# Designing a minibinder for a Clostridia winged helix family transcriptional regulator

Target: MRLYVYKLVTTFLYNGVKEVNIVAENKVELGGVLVDFSARRVFVGGEEIRLMPQEFNLLMVLIKYHDCALSREKLLQLAWGYTYAGDTRTVDVHIQKLRQKLGLEKTIQTVFKLGYRLNADI

Starting binder: PPPTGVPVDDAQRLMIALVKAGKDVKADPSKEQAGRDTIRKSLEYLLKHVKDKDILKEVQRQMRMLNAGKSALVIINNLLIVGLEIVAAN

All structures and outcomes here are computed predictions, not experimental measurements.

## Round 1

Problem: In the binder's first helix, Gln12 touches target Met1, Arg2 and Val5, Ile16 meets target Tyr4 and Val5, and Lys23 meets target Phe12. Could Gln12Glu, Ile16Ala and Lys23Leu weaken the interaction?

Solution: Unlikely; they are predicted to strengthen it greatly, and this becomes the parent sequence. Glu12 adds a salt bridge to target Arg2, and Leu23 offers Phe12 an uncharged, oily partner. Together these may outweigh Ala16 losing contact.

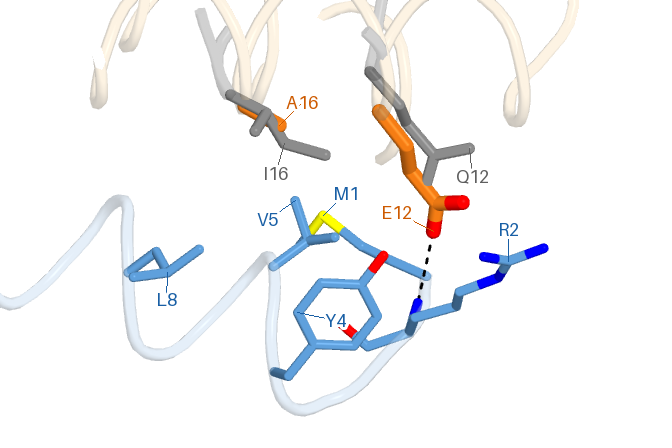
Gln12Glu and Ile16Ala near target Met1, Arg2, Tyr4 and Val5, with old side chains gray, new ones orange and target residues blue. Throughout, dashed lines are the polar contacts of just the one model drawn; a bond that most other predictions lack is treated as absent in the text.

## Round 2

Problem: Binder Gln33 makes no lasting contact, and Gln62 grazes target Arg117. Are Gln33Ser and Gln62Leu deleterious to binding?

Solution: Yes, severely, in the prediction. Neither new residue holds the target, while binder Ile55 and Glu58 leave target Phe112, suggesting an indirect effect on the third helix.

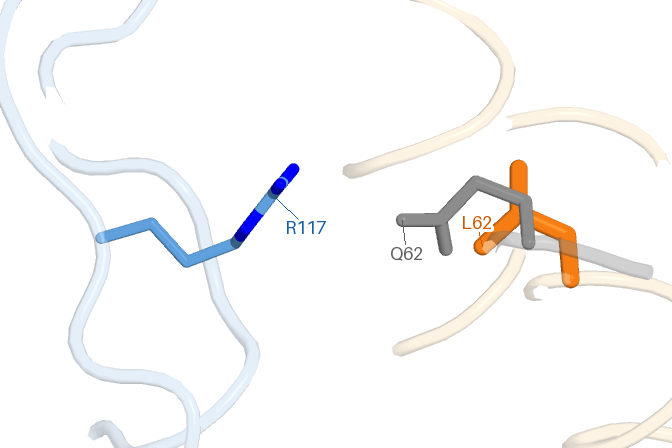
Gln62Leu beside target Arg117.

## Round 3

Problem: Binder Gln62 borders target Arg117, and Glu85 rests on target Phe112. Do Gln62Arg and Glu85Met weaken or strengthen the grip?

Solution: They are expected to weaken it greatly, and no reliable complex emerges. Adding positive charge near target Arg117 may cause repulsion.

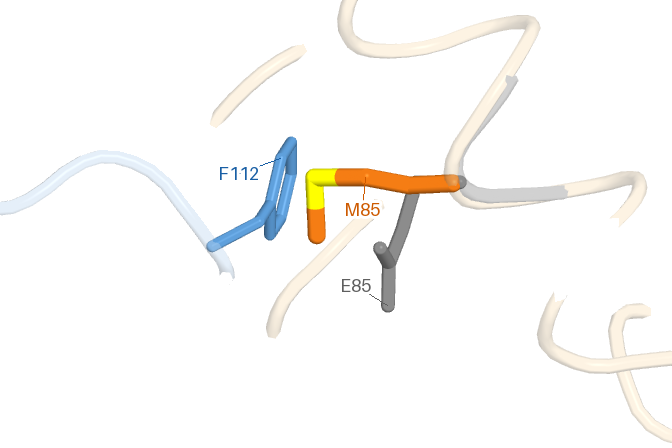
Glu85Met near target Phe112, overlaid on the parent's pose.

## Round 4

Problem: Binder Val19 touches target Leu8, Val9 and Phe12; Ile81 touches target Leu13, Ala69, Phe112 and Leu114. Could Val19Tyr and Ile81Phe weaken the interaction?

Solution: Unlikely; predicted binding stays similar, so the parent is kept. Tyr19 loses target Val9, while Phe81 trades target Leu13 and Phe112 for Leu70, Ser71 and Val111. Gains and losses may cancel.

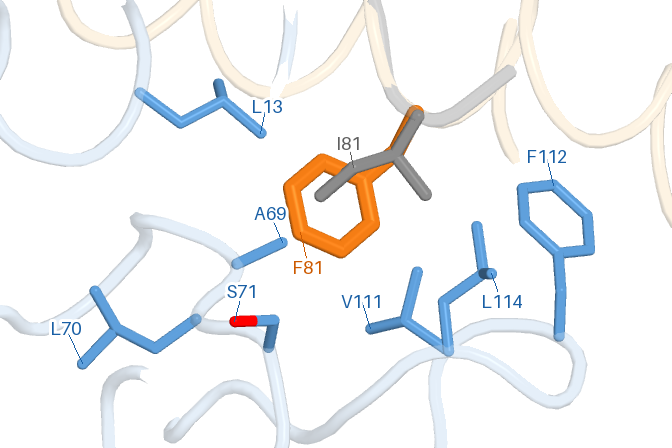
Ile81Phe among target Leu13, Ala69, Leu70 and Leu114.

## Round 5

Problem: In the binder's fourth helix, Val74 meets target Asp67 and Cys68, Leu80 meets target Val9, Phe12 and Leu13, and Ile81 adjoins target Leu114. Are Val74Tyr, Leu80Lys and Ile81Trp deleterious?

Solution: Yes, the predicted harm is large, with no dependable placement. Lysine probably buries a charge in an oily patch, and the two rings may crowd the interface.

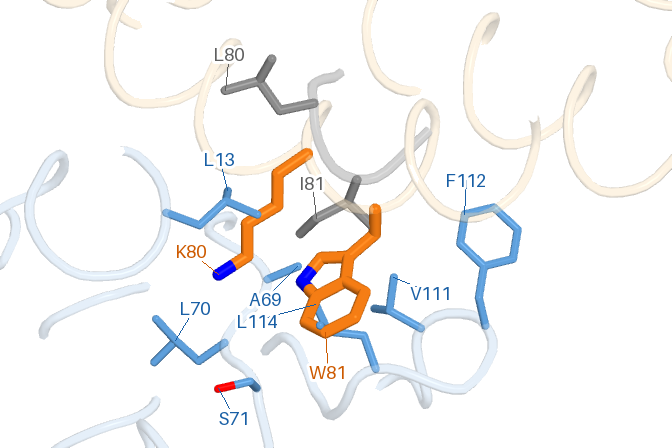
Ile81Trp and Leu80Lys near target Leu13, Ala69 and Leu114, overlaid on the parent's pose.

## Round 6

Problem: Binder Leu56 and Gln60 have no steady partners, and Gln62 skims target Arg117. What do Leu56Ile, Gln60Glu and Gln62Leu do to the grip?

Solution: The modelled grip weakens sharply. None of the new residues engages the target, and binder Ile55 and Glu58 again leave target Phe112. Gln62Leu, shared with round 2, is the natural suspect, though never tested alone.

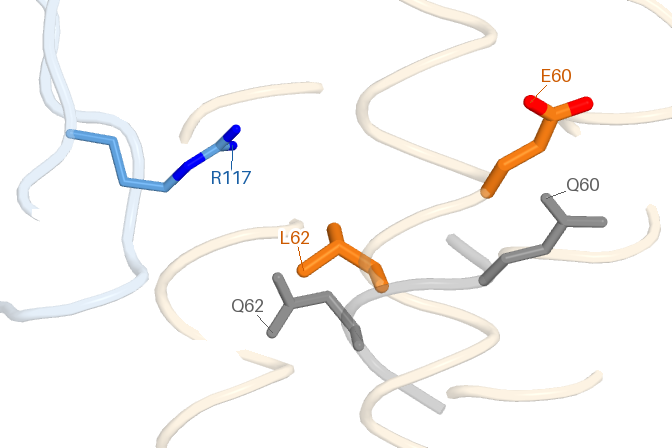
Gln62Leu and Gln60Glu with target Arg117.

## Round 7

Problem: Binder Met15 touches target Val9, Glu85 touches target Phe112, and Arg61, near target Arg117 and Asn119, pairs with Asp121. Could Met15Phe, Arg61Tyr and Glu85Ile weaken the interaction?

Solution: Yes, the prediction is far weaker. Phe15 adds target Met1 and Val5, but Tyr61 lies against Arg117 without the salt bridge, and Ile85 shifts to Leu114. Extra packing apparently cannot replace what is lost.

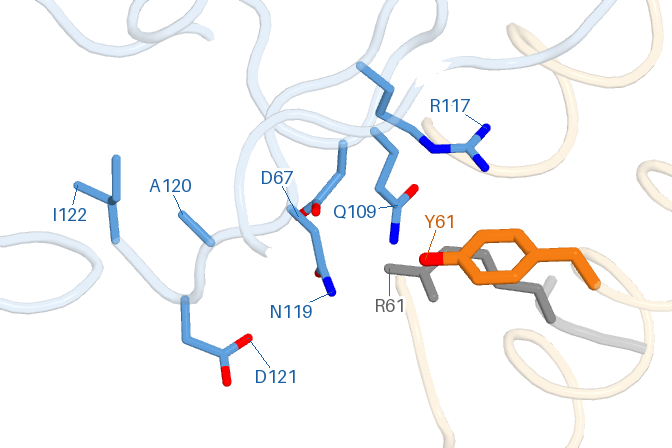
Arg61Tyr near target Arg117, Asn119 and Asp121.

## Round 8

Problem: Binder Glu12 touches target Met1 and Val5 and forms a salt bridge and backbone hydrogen bond with Arg2; Leu14 has no steady contact. Are Glu12Asn and Leu14Met deleterious?

Solution: Yes, predicted binding declines. Asn12 keeps only target Val5, and Met14 adds no contact. Shorter, neutral asparagine probably cannot hold Arg2.

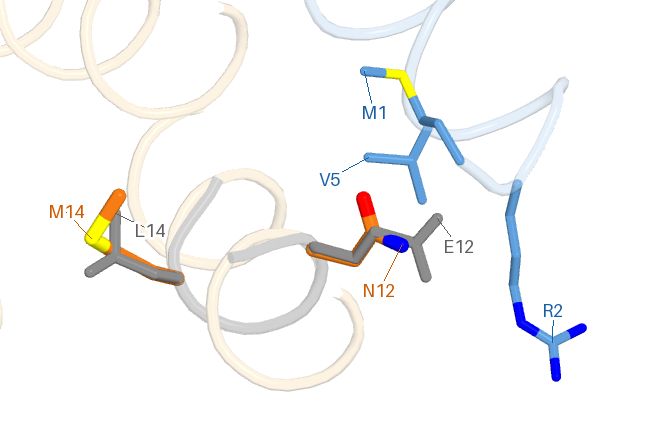
Glu12Asn and Leu14Met with target Met1, Arg2 and Val5.

## Round 9

Problem: Binder Leu73 brushes target Phe12, Asn78 hydrogen-bonds to the backbone of target Asp67 and Ala69, and Leu80 sits against target Val9, Phe12 and Leu13. Do Leu73Val, Asn78Tyr and Leu80Tyr loosen or tighten the grip?

Solution: They are predicted to loosen it drastically, leaving the docking uncertain. Tyrosine likely cannot reproduce asparagine's compact hydrogen bonding, and may be too bulky at 80.

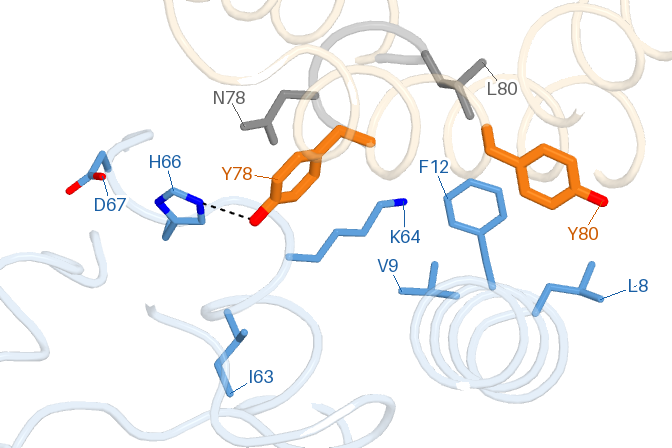
Asn78Tyr and Leu80Tyr near target Val9, Phe12 and Asp67.

## Round 10

Problem: Binder Ile55 touches target Phe112, and Val87 touches target Met1. Could Ile55Tyr and Val87Ile weaken the interaction?

Solution: Yes, markedly, according to the prediction. Both positions lose their partners, and binder Ile81 leaves target Ala69 and Phe112. Larger side chains may fit these spots poorly.

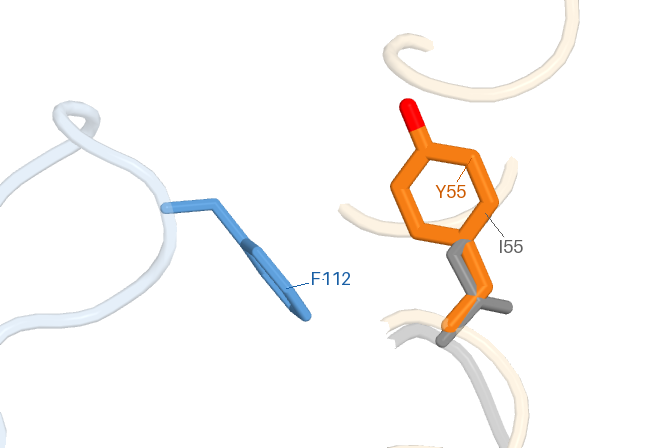
Ile55Tyr beside target Phe112.

## Round 11

Problem: Binder Met15 contacts target Val9, Val74 contacts target Asp67 and Cys68, and Glu85 contacts target Phe112. Are Met15Leu, Val74Ile and Glu85Val deleterious?

Solution: Yes, computed binding falls steeply. The new residues keep those partners except Asp67, although binder Glu12 loses its backbone hydrogen bond to target Arg2. Such modest shifts do not explain the size of the drop.

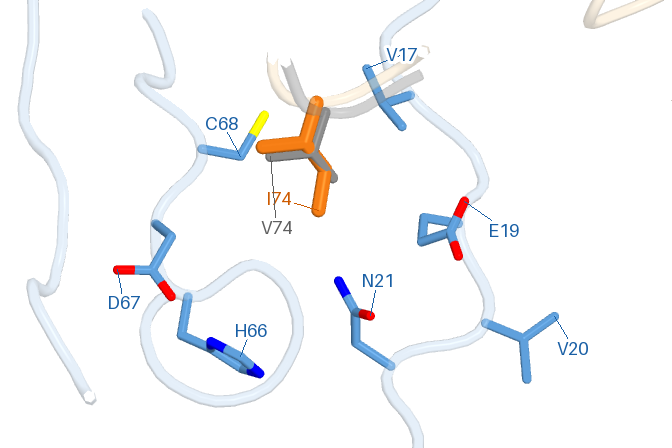
Val74Ile near target Val20, Asp67 and Cys68.

## Round 12

Problem: Binder Ala16 lacks a steady partner, while Ile81 touches target Leu13, Ala69, Phe112 and Leu114. Do Ala16Ile and Ile81Met weaken or strengthen the grip?

Solution: They strengthen the predicted grip, giving a new parent sequence. Ile16 regains target Tyr4 and Val5, Met81 meets target Ala69, Leu70, Ser71 and Leu114, and binder Val82 picks up target Phe112. Restored packing and methionine's flexibility may both contribute.

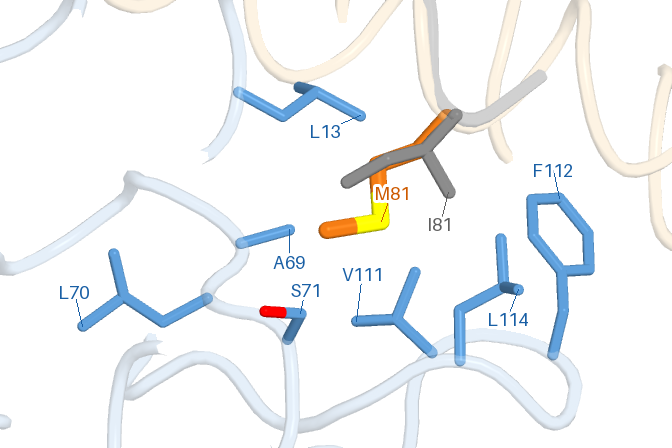
Ile81Met among target Ala69, Leu70, Ser71 and Leu114.

## Round 13

Problem: Binder Glu12 hydrogen-bonds to target Arg2's backbone, Arg61 touches target Asn119, and Glu85 touches target Phe112. Could Glu12Gln, Arg61Asn and Glu85Arg weaken the interaction?

Solution: Yes, a large loss is predicted. Gln12 keeps the hydrogen bond, but Asn61 only grazes target Arg117. Arg85 bonds to target Phe112's backbone yet approaches Lys113, which may repel it.

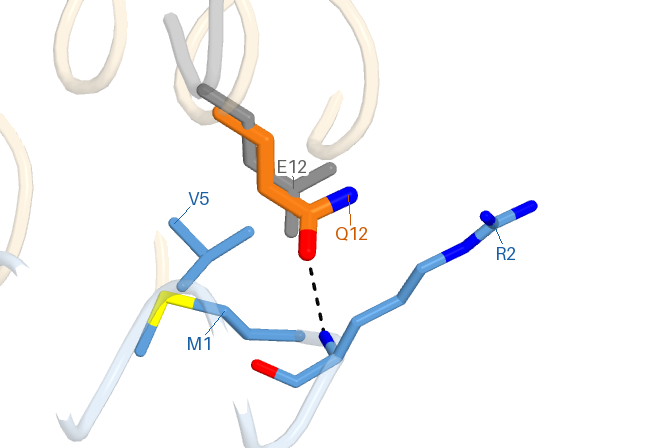
Glu12Gln near target Met1, Arg2 and Val5.

## Round 14

Problem: Binder Glu12 touches target Met1, Arg2 and Val5, Gln60 has no regular partner, and Val74 meets target Val20 and Cys68. Are Glu12Asn, Gln60Glu and Val74Ser deleterious?

Solution: Yes, modelled binding worsens. Asn12 again retains only target Val5, Glu60 stays unengaged, and Ser74 swaps its packing for a hydrogen bond to target Asp67's backbone. Reach at 12 again seems to matter.

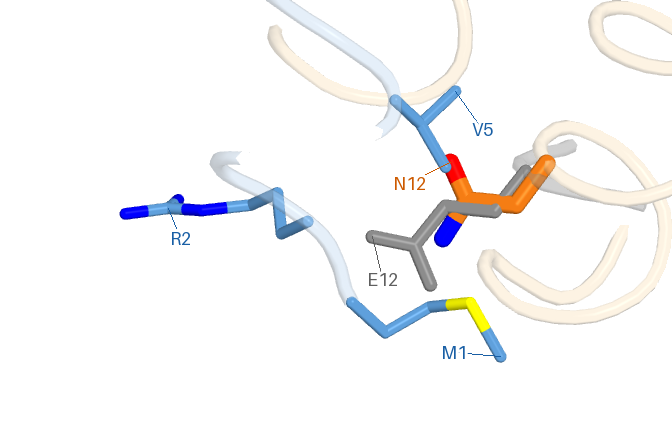
Glu12Asn near target Met1, Arg2 and Val5.

## Round 15

Problem: Binder Leu23 leans on target Phe12, while Glu58 touches target Phe112 and pairs with Arg117. How do Leu23Val and Glu58Phe affect the grip?

Solution: It is predicted to be much weaker, with no trustworthy binding arrangement. Phenylalanine cannot form the salt bridge, and valine may fall short of target Phe12.

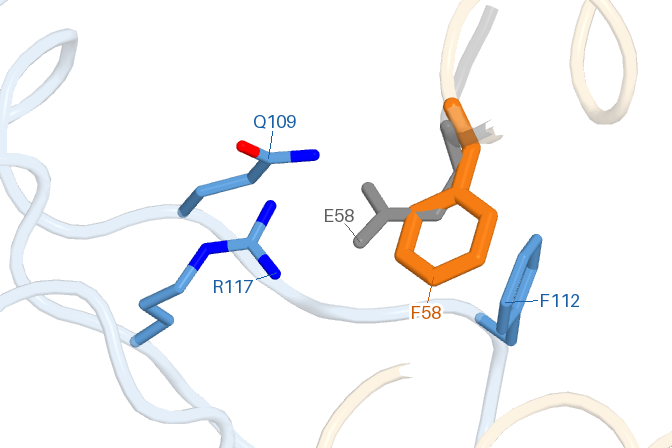
Glu58Phe near target Phe112 and Arg117, overlaid on the parent's pose.

## Round 16

Problem: Binder Asn78 bonds to the backbone of target Asp67 and Ala69, while Leu80 and Met81 cover a patch including target Phe12, Leu13 and Leu114. Could Asn78Tyr, Leu80Arg and Met81Arg weaken the interaction?

Solution: Yes, heavily; the prediction finds no convincing complex. Burying two charges among oily residues is probably costly, as is losing the asparagine.

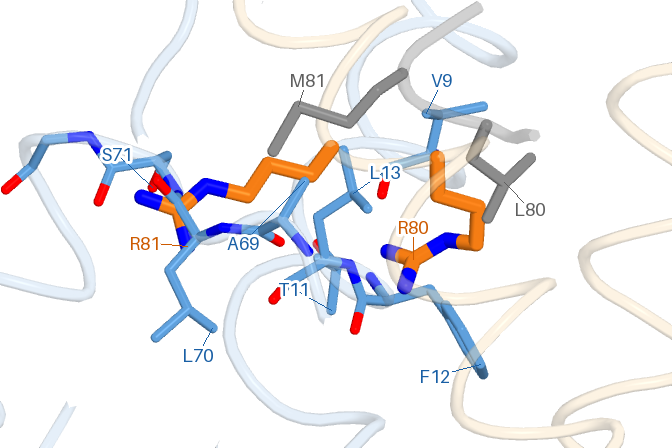
Leu80Arg and Met81Arg near target Phe12, Leu13 and Leu70, overlaid on the parent's pose.

## Round 17

Problem: Binder Gly22 just reaches target Phe12, Val74 meets target Val20 and Cys68, and Asn78 bonds to the target's backbone. Are Gly22Phe, Val74Met and Asn78Val deleterious?

Solution: Yes, predicted binding suffers greatly, and the binder's position is unresolved. Valine's side chain cannot hydrogen-bond, and a ring replacing glycine may clash.

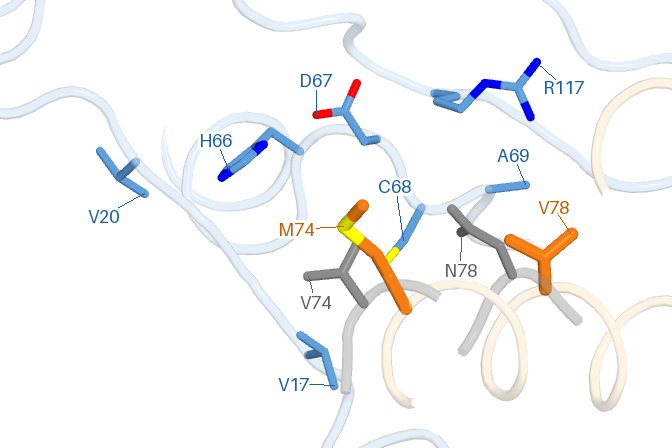
Val74Met and Asn78Val near target Val20, Asp67, Cys68 and Ala69.

## What this target wants

The best design comes from round 12. It differs from the start by Gln12Glu, Lys23Leu and Ile81Met, and is predicted to bind far better.

Final binder: PPPTGVPVDDAERLMIALVKAGLDVKADPSKEQAGRDTIRKSLEYLLKHVKDKDILKEVQRQMRMLNAGKSALVIINNLLMVGLEIVAAN

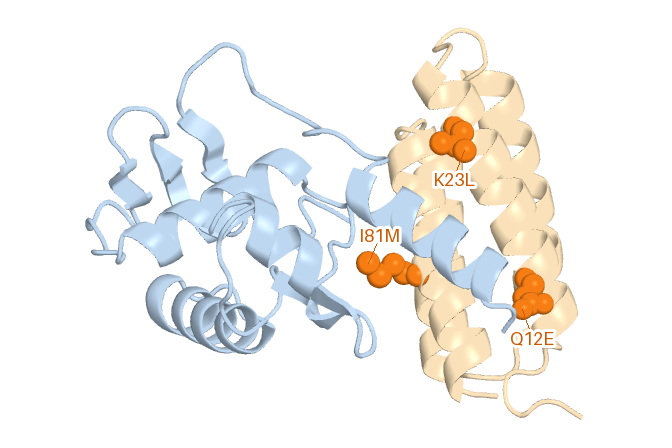
The final complex, target pale blue and binder pale orange, with side chains that differ from the start as orange spheres.

The predictions favor hydrophobic binder residues, namely Met15, Ile16, Val19, Leu23, Leu80 and Leu84, along the target's helical face from Tyr4 to Leu13. They also favor compact Val74 against target Cys68, flexible Met81 by target Leu70 and Leu114, and Ile55 on target Phe112.

The preferred polar anchors are binder Glu12 at target Arg2, Glu58 at target Arg117, and Asn78 on the backbone of target Asp67 and Ala69.

Because changes always came in groups, individual blame is tentative. Still, the predictions argue against positive charges at binder positions 80 and 81, shortening Glu12, and replacing Asn78, Arg61, Gln62 or Glu85.